Shaping a minibinder against a DUF190 domain-containing protein

A tyrosine stands out from a beta strand of our target, a DUF190 domain-containing protein, offering a ring to pack against and a hydroxyl for hydrogen bonds. Facing it is a 70-residue minibinder. Every structure here, and every gain, loss or tie in affinity, is estimated by computer rather than measured.

Target: MSTTNHDAESADATEPLLTTRSKKVRFYIPIEKDGAKEIVETVITRLARHFGGATRLPAKGAYVMNDGELVLEEVAVVDCFGVDGGLDELSQIACEIKAGLDEESVAFEITDVATAFA

Starting binder: MSRLRLVVREDDDPEEVELVREIVELIRERGIGLRPVYAGDELVAIATFTVLGRLWVVIFPVDDVPFRPQ

The tyrosine is target Y28. The binder's third strand pairs with the target backbone at K60, A62 and V64, while its N-terminal loop follows the target from D67 to L72. Below, target residues are labelled as such, and all others are the binder's. Each mutant is made from, and compared with, the best sequence so far, called the working design.

What happens with V to G at position 37 and D to Q at position 64? V37 rests against target E109, and D64 grazes target V64.

Prediction: The pair is expected to enhance affinity, and both substitutions enter the working design. Q64 hydrogen-bonds to the backbone of target M65. G37 makes little contact, but neighbouring Y38 gains packing and a backbone hydrogen bond with target F108. Glycine may let the strand settle closer, though this mutant cannot divide the credit.

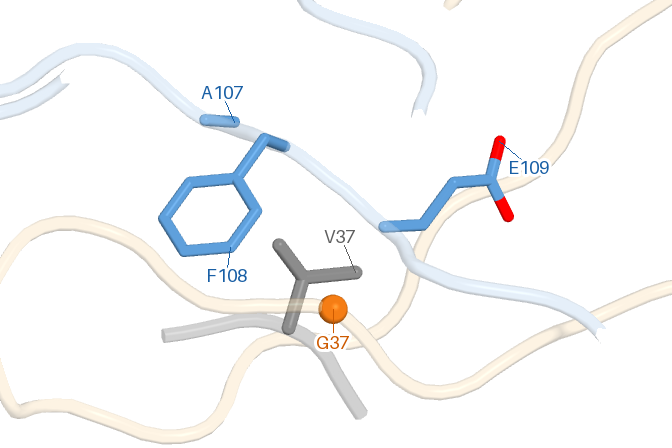
V to G at position 37 near target A107, F108 and E109, with the old side chain gray, the new residue orange and the target blue. Dashes in these pictures mark polar contacts in a single prediction; the text goes by what most predictions agree on, which may be fewer bonds.

How does I to M at position 59 fare? I59 lies against target Y63 and A107 and pairs with the target backbone.

Prediction: Affinity is expected to fall, so isoleucine stays. Methionine keeps those contacts and also reaches target Y28. A stiffer, beta-branched side chain may simply suit this strand better.

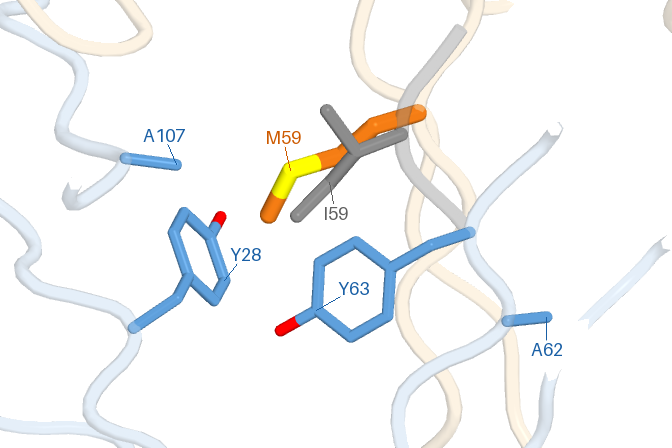
I to M at position 59, with target Y28, A62, Y63 and A107.

What about R to W at position 5, where arginine makes backbone hydrogen bonds with target G68 and L70?

Prediction: This is expected to reduce affinity, and R5 remains. Tryptophan preserves both bonds and leans on target E69, but a positive charge probably fits better near acidic target D67 and E69.

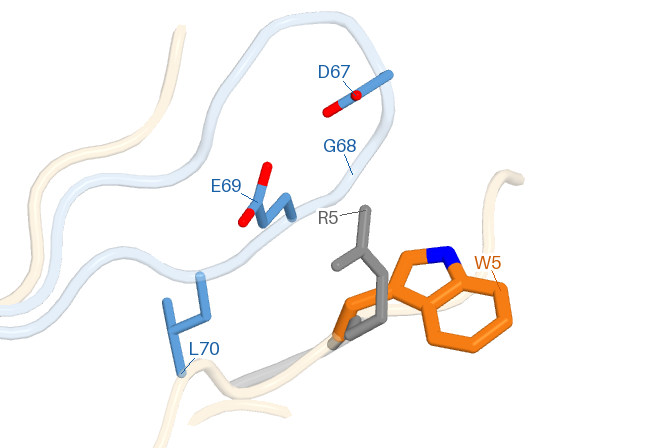
R to W at position 5, with target D67, G68, E69 and L70.

Q64 hydrogen-bonds to the backbone of target M65. What follows from Q to S at position 64?

Prediction: Affinity is expected to hold about level, and the working design keeps glutamine. Serine has no lasting target contact, which suggests that the hydrogen bond contributes little.

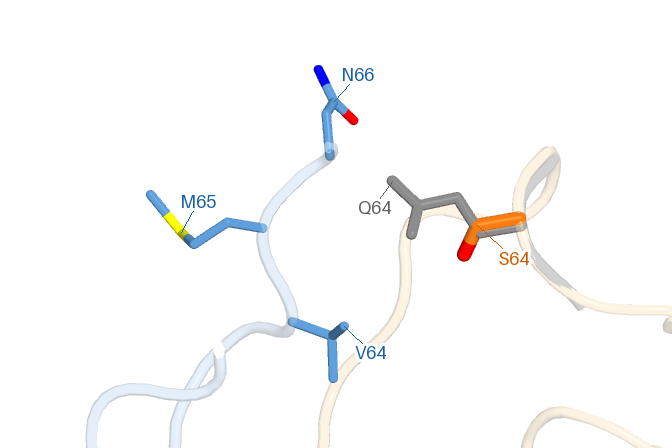
Q to S at position 64, with target V64, M65 and N66.

On the second strand, I46 presses against target Y28. What does I to N at position 46 do?

Prediction: The substitution is expected to enhance affinity and is carried forward. Asparagine trades that packing for a hydrogen bond to target E109, while L6 and R9 gain contact with target L72. A small amide plausibly suits the nearby carboxylate better than a hydrocarbon does.

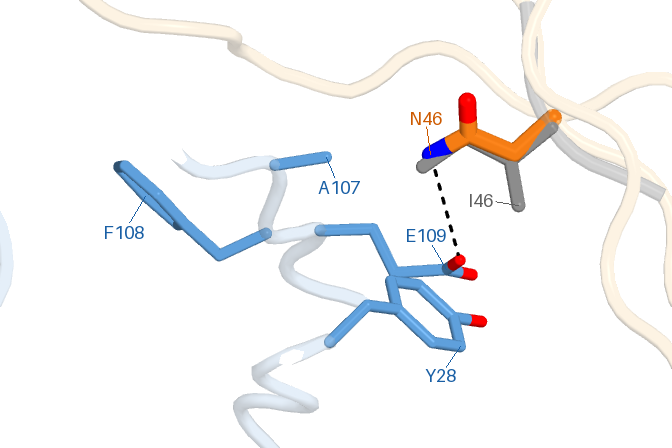
I to N at position 46, with target Y28, A107, F108 and E109.

What about Q to D at position 64, restoring the starting residue? Glutamine now hydrogen-bonds to target N66 and the backbone of target M65.

Prediction: Reduced affinity is expected, so Q64 stays. Aspartate only skims the target, and N46 loses its bond to target E109. Since serine is tolerated without a hydrogen bond, the likely problem is negative charge near an already acidic target loop.

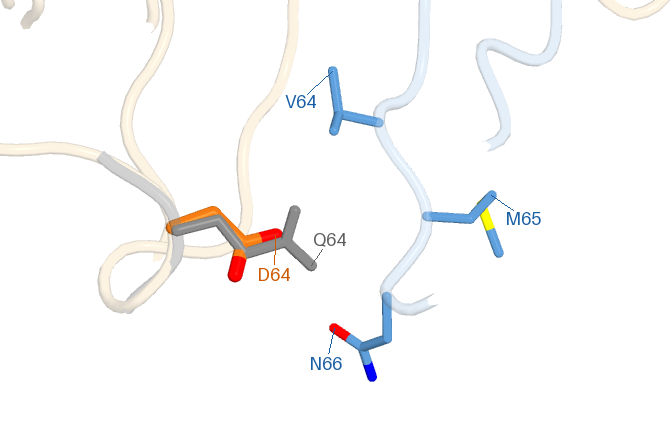
Q to D at position 64, with target V64, M65 and N66.

Does P to R at position 36 matter? This first-strand proline only brushes target E109.

Prediction: Little change in affinity is expected, and proline is retained. Arginine likewise hardly reaches target E109 and forms no salt bridge, despite its complementary charge.

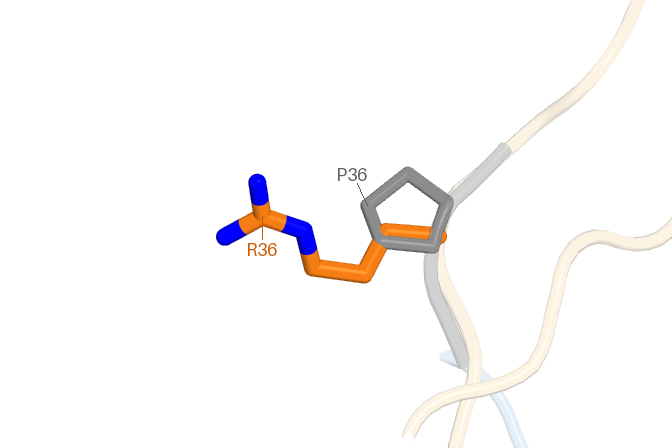
P to R at binder position 36.

V57 sits against target Y28, its backbone bonded to target K60 and A62. How does V to H at position 57 turn out?

Prediction: Histidine is expected to reduce affinity and is set aside. Its own contacts persist, but hydrogen bonds vanish between Y38 and target F108 and between N46 and target E109. The larger ring may nudge the neighbouring strands out of place.

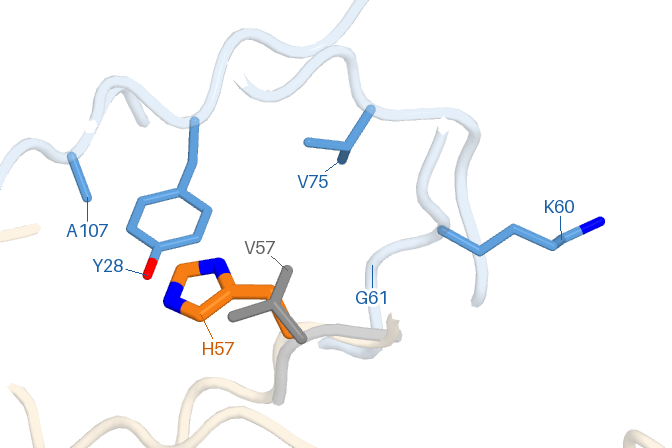
V to H at position 57, with target Y28, K60, G61, V75 and A107.

What comes of V to I at position 44, a second-strand site with no consistent target contact?

Prediction: Enhanced affinity is expected, and I44 joins the working design. It only grazes target A107, but N46 now packs against target Y28 and hydrogen-bonds to it. The benefit may be indirect, through better seating of that asparagine.

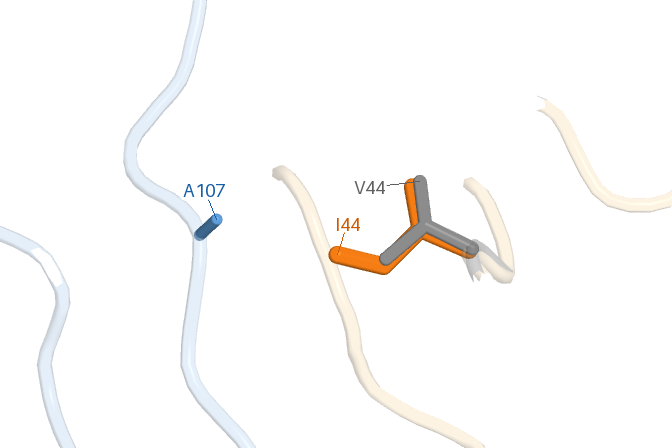
V to I at position 44, with target A107.

And V to L at position 57, where valine meets target Y28 from the paired strand?

Prediction: This is expected to reduce affinity sharply, so valine remains. Leucine keeps the same partners, but N46 and I59 both lose their packing against target Y28. Taken with histidine, this suggests a tight space best filled by a small, beta-branched residue.

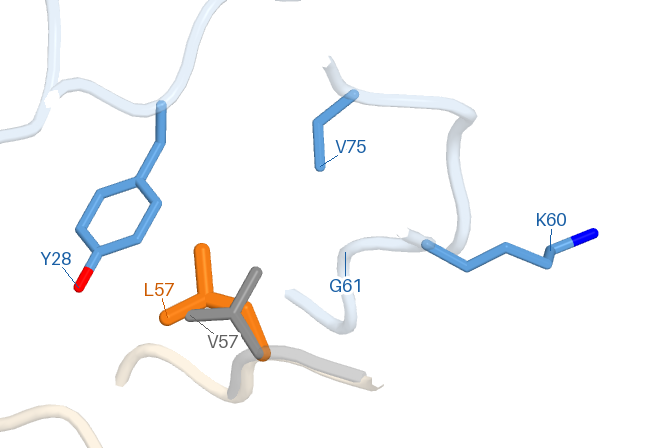
V to L at position 57, with target Y28, K60, G61 and V75.

What do L to I at position 4 and V to A at position 7 do together? L4 touches target V64 and G68, while V7 touches target E69 and bonds to the backbone of target L70.

Prediction: They are expected to reduce affinity, and neither is kept. A7 retains valine's contacts, but I4 shifts to target L70. R21 loses that same leucine, and L6 loses target L72. The loop seems to fit less snugly, though either substitution could be responsible.

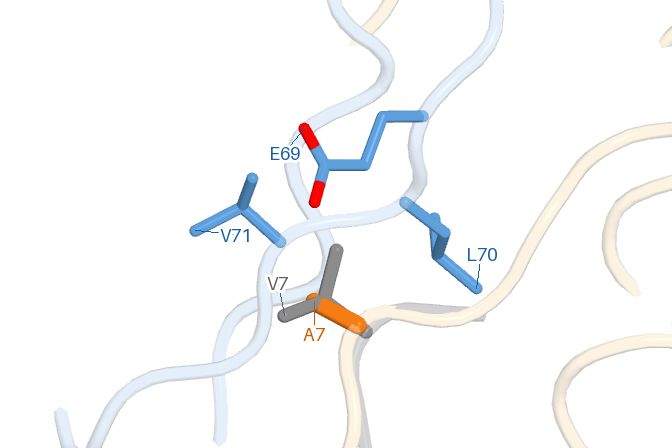
V to A at position 7, with target E69, L70 and V71.

D63 sits in a loop, in glancing contact with target N66. What is the effect of D to T at position 63?

Prediction: Expected affinity is essentially unchanged, and D63 stays. Threonine is just as peripheral, so the charge here appears unimportant.

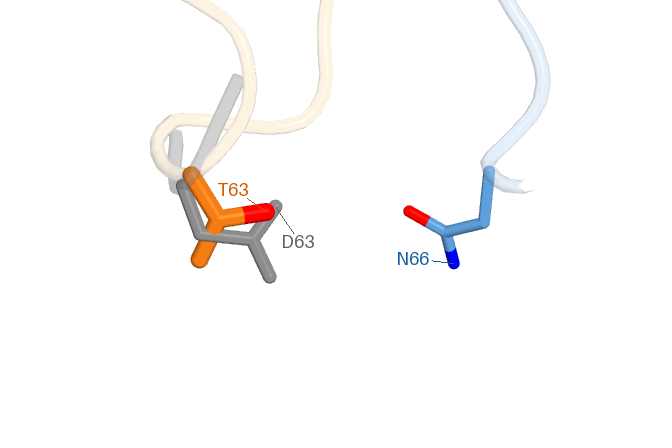
D to T at position 63, with target N66.

How about A to D at position 39 with N to Y at position 46? A39 lightly touches target S105, V106 and A107, while N46 packs and hydrogen-bonds with target Y28 and E109.

Prediction: A large reduction in affinity is expected, and both are dropped. D39 bonds to target S105. Y46 holds target E109 but loses target Y28, and the salt bridge from R35 to target E109 breaks. Crowding by the new ring is plausible, although the added negative charge could also contribute.

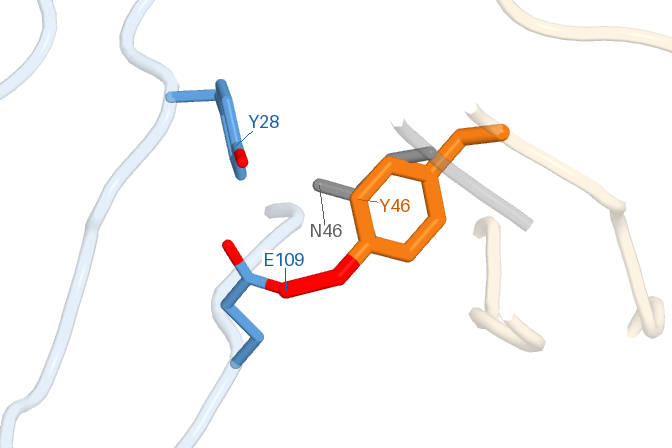
N to Y at position 46, with target Y28 and E109.

R35 forms that salt bridge, but also lies near positively charged target R26. What does R to G at position 35 bring?

Prediction: Removing the side chain is expected to reduce affinity, so R35 stays. Glycine makes no stable contact, and N46 loses its bond to target E109. The salt bridge apparently outweighs the repulsion.

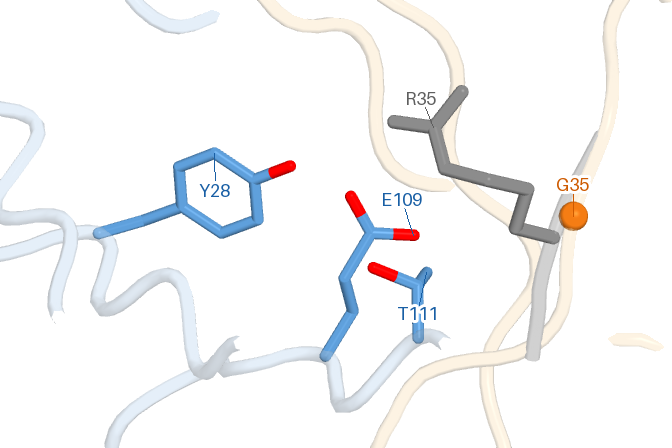
R to G at position 35, with target Y28, E109 and T111.

What happens with P to S at position 36 and A to S at position 39? P36 skims target E109, and A39 skims target S105 through A107.

Prediction: The pair is expected to leave affinity much as it is, and is not adopted. Both serines remain at the fringe, apparently finding no target partner for their hydroxyls.

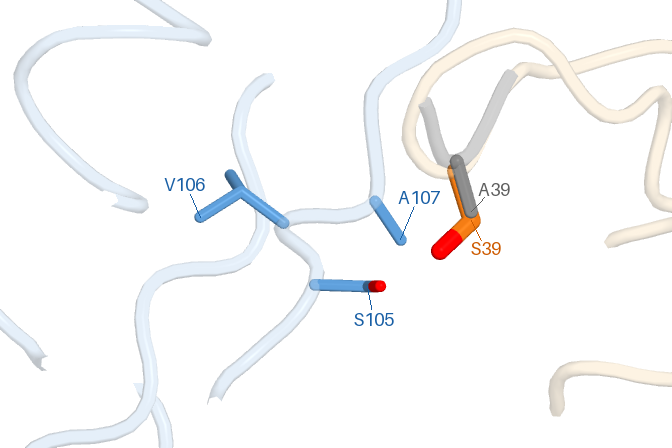
A to S at position 39, with target S105, V106 and A107.

How does D to N at position 63 compare, given that aspartate just reaches target N66?

Prediction: No appreciable shift in affinity is expected, and the working design stands. Asparagine makes the same faint contact, consistent with a tolerant position.

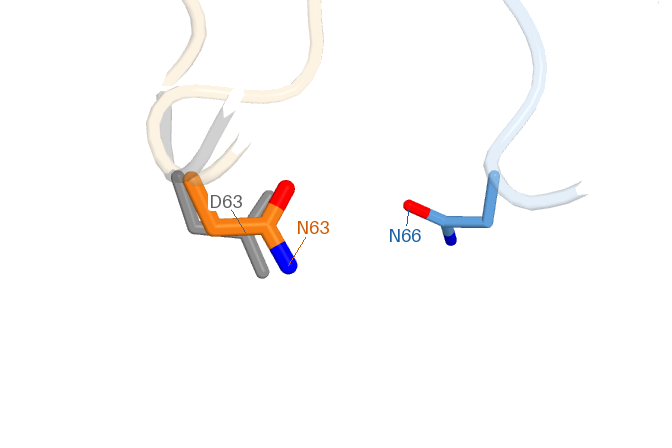
D to N at position 63, with target N66.

What about D to L at position 12 together with F to N at position 60? D12 forms a salt bridge with target K60, and F60 covers target V64.

Prediction: Affinity is expected to be greatly reduced, and the mutant is discarded. It cannot be placed reliably on the target, so its contacts are unknown. Removing both a charge pair and a hydrophobic contact is a likely cause, but their shares cannot be separated.

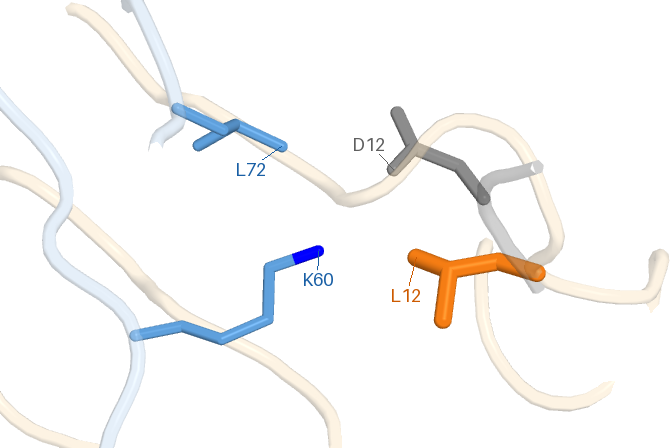
D to L at position 12, with the mutant overlaid on the earlier design's pose beside target K60 and L72.

L4 nestles against target V64 and G68. What results from L to K at position 4?

Prediction: Lysine is expected to reduce affinity, so leucine is kept. K4 finds no steady partner, R5 loses its backbone bonds to target G68 and L70, and L6 leaves target L70. Leucine probably anchors this loop through its hydrophobic shape.

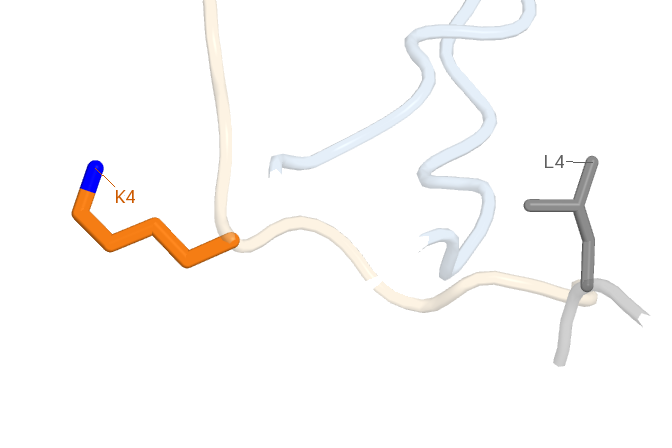
L to K at position 4, with the old binder overlaid on the new pose.

The best design overall carries V to G at position 37, V to I at position 44, I to N at position 46 and D to Q at position 64. Together they are expected to enhance affinity greatly over the start, and the interface is modelled with confidence.

Final binder: MSRLRLVVREDDDPEEVELVREIVELIRERGIGLRPGYAGDELIANATFTVLGRLWVVIFPVDQVPFRPQ

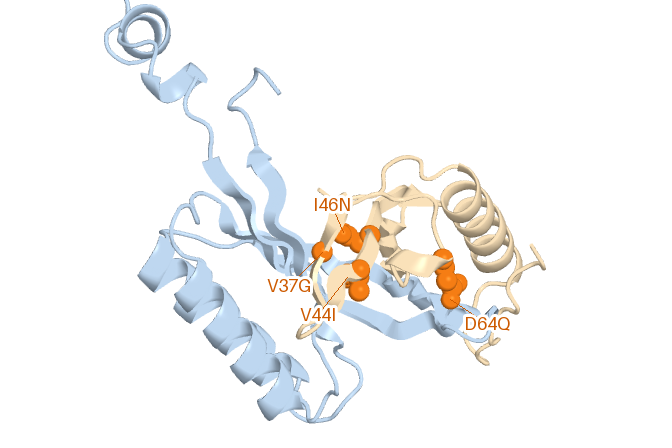
The final complex, with the target pale blue, the binder pale orange and side chains that differ from the start as orange spheres.

So what does this target want? The predictions favor a binder strand paired through positions 55, 57 and 59 with target K60, A62 and V64, carrying beta-branched V57 and I59. Around target Y28 and E109, they favor a small amide at 46 and a positive R35, with I44 nearby. G37 accompanies an extra backbone bond to target F108, though it is never tested alone.

Elsewhere, the favored design has hydrophobic L4, positive R5 and an uncharged residue at 64. It also keeps acidic D12 against target K60 and aromatic F60 against target V64, which are tested only as a pair. Positions 36 and 63 look forgiving. The predictions argue against larger side chains at 57, methionine at 59, lysine at 4, aspartate at 64, and tyrosine at 46 combined with aspartate at 39.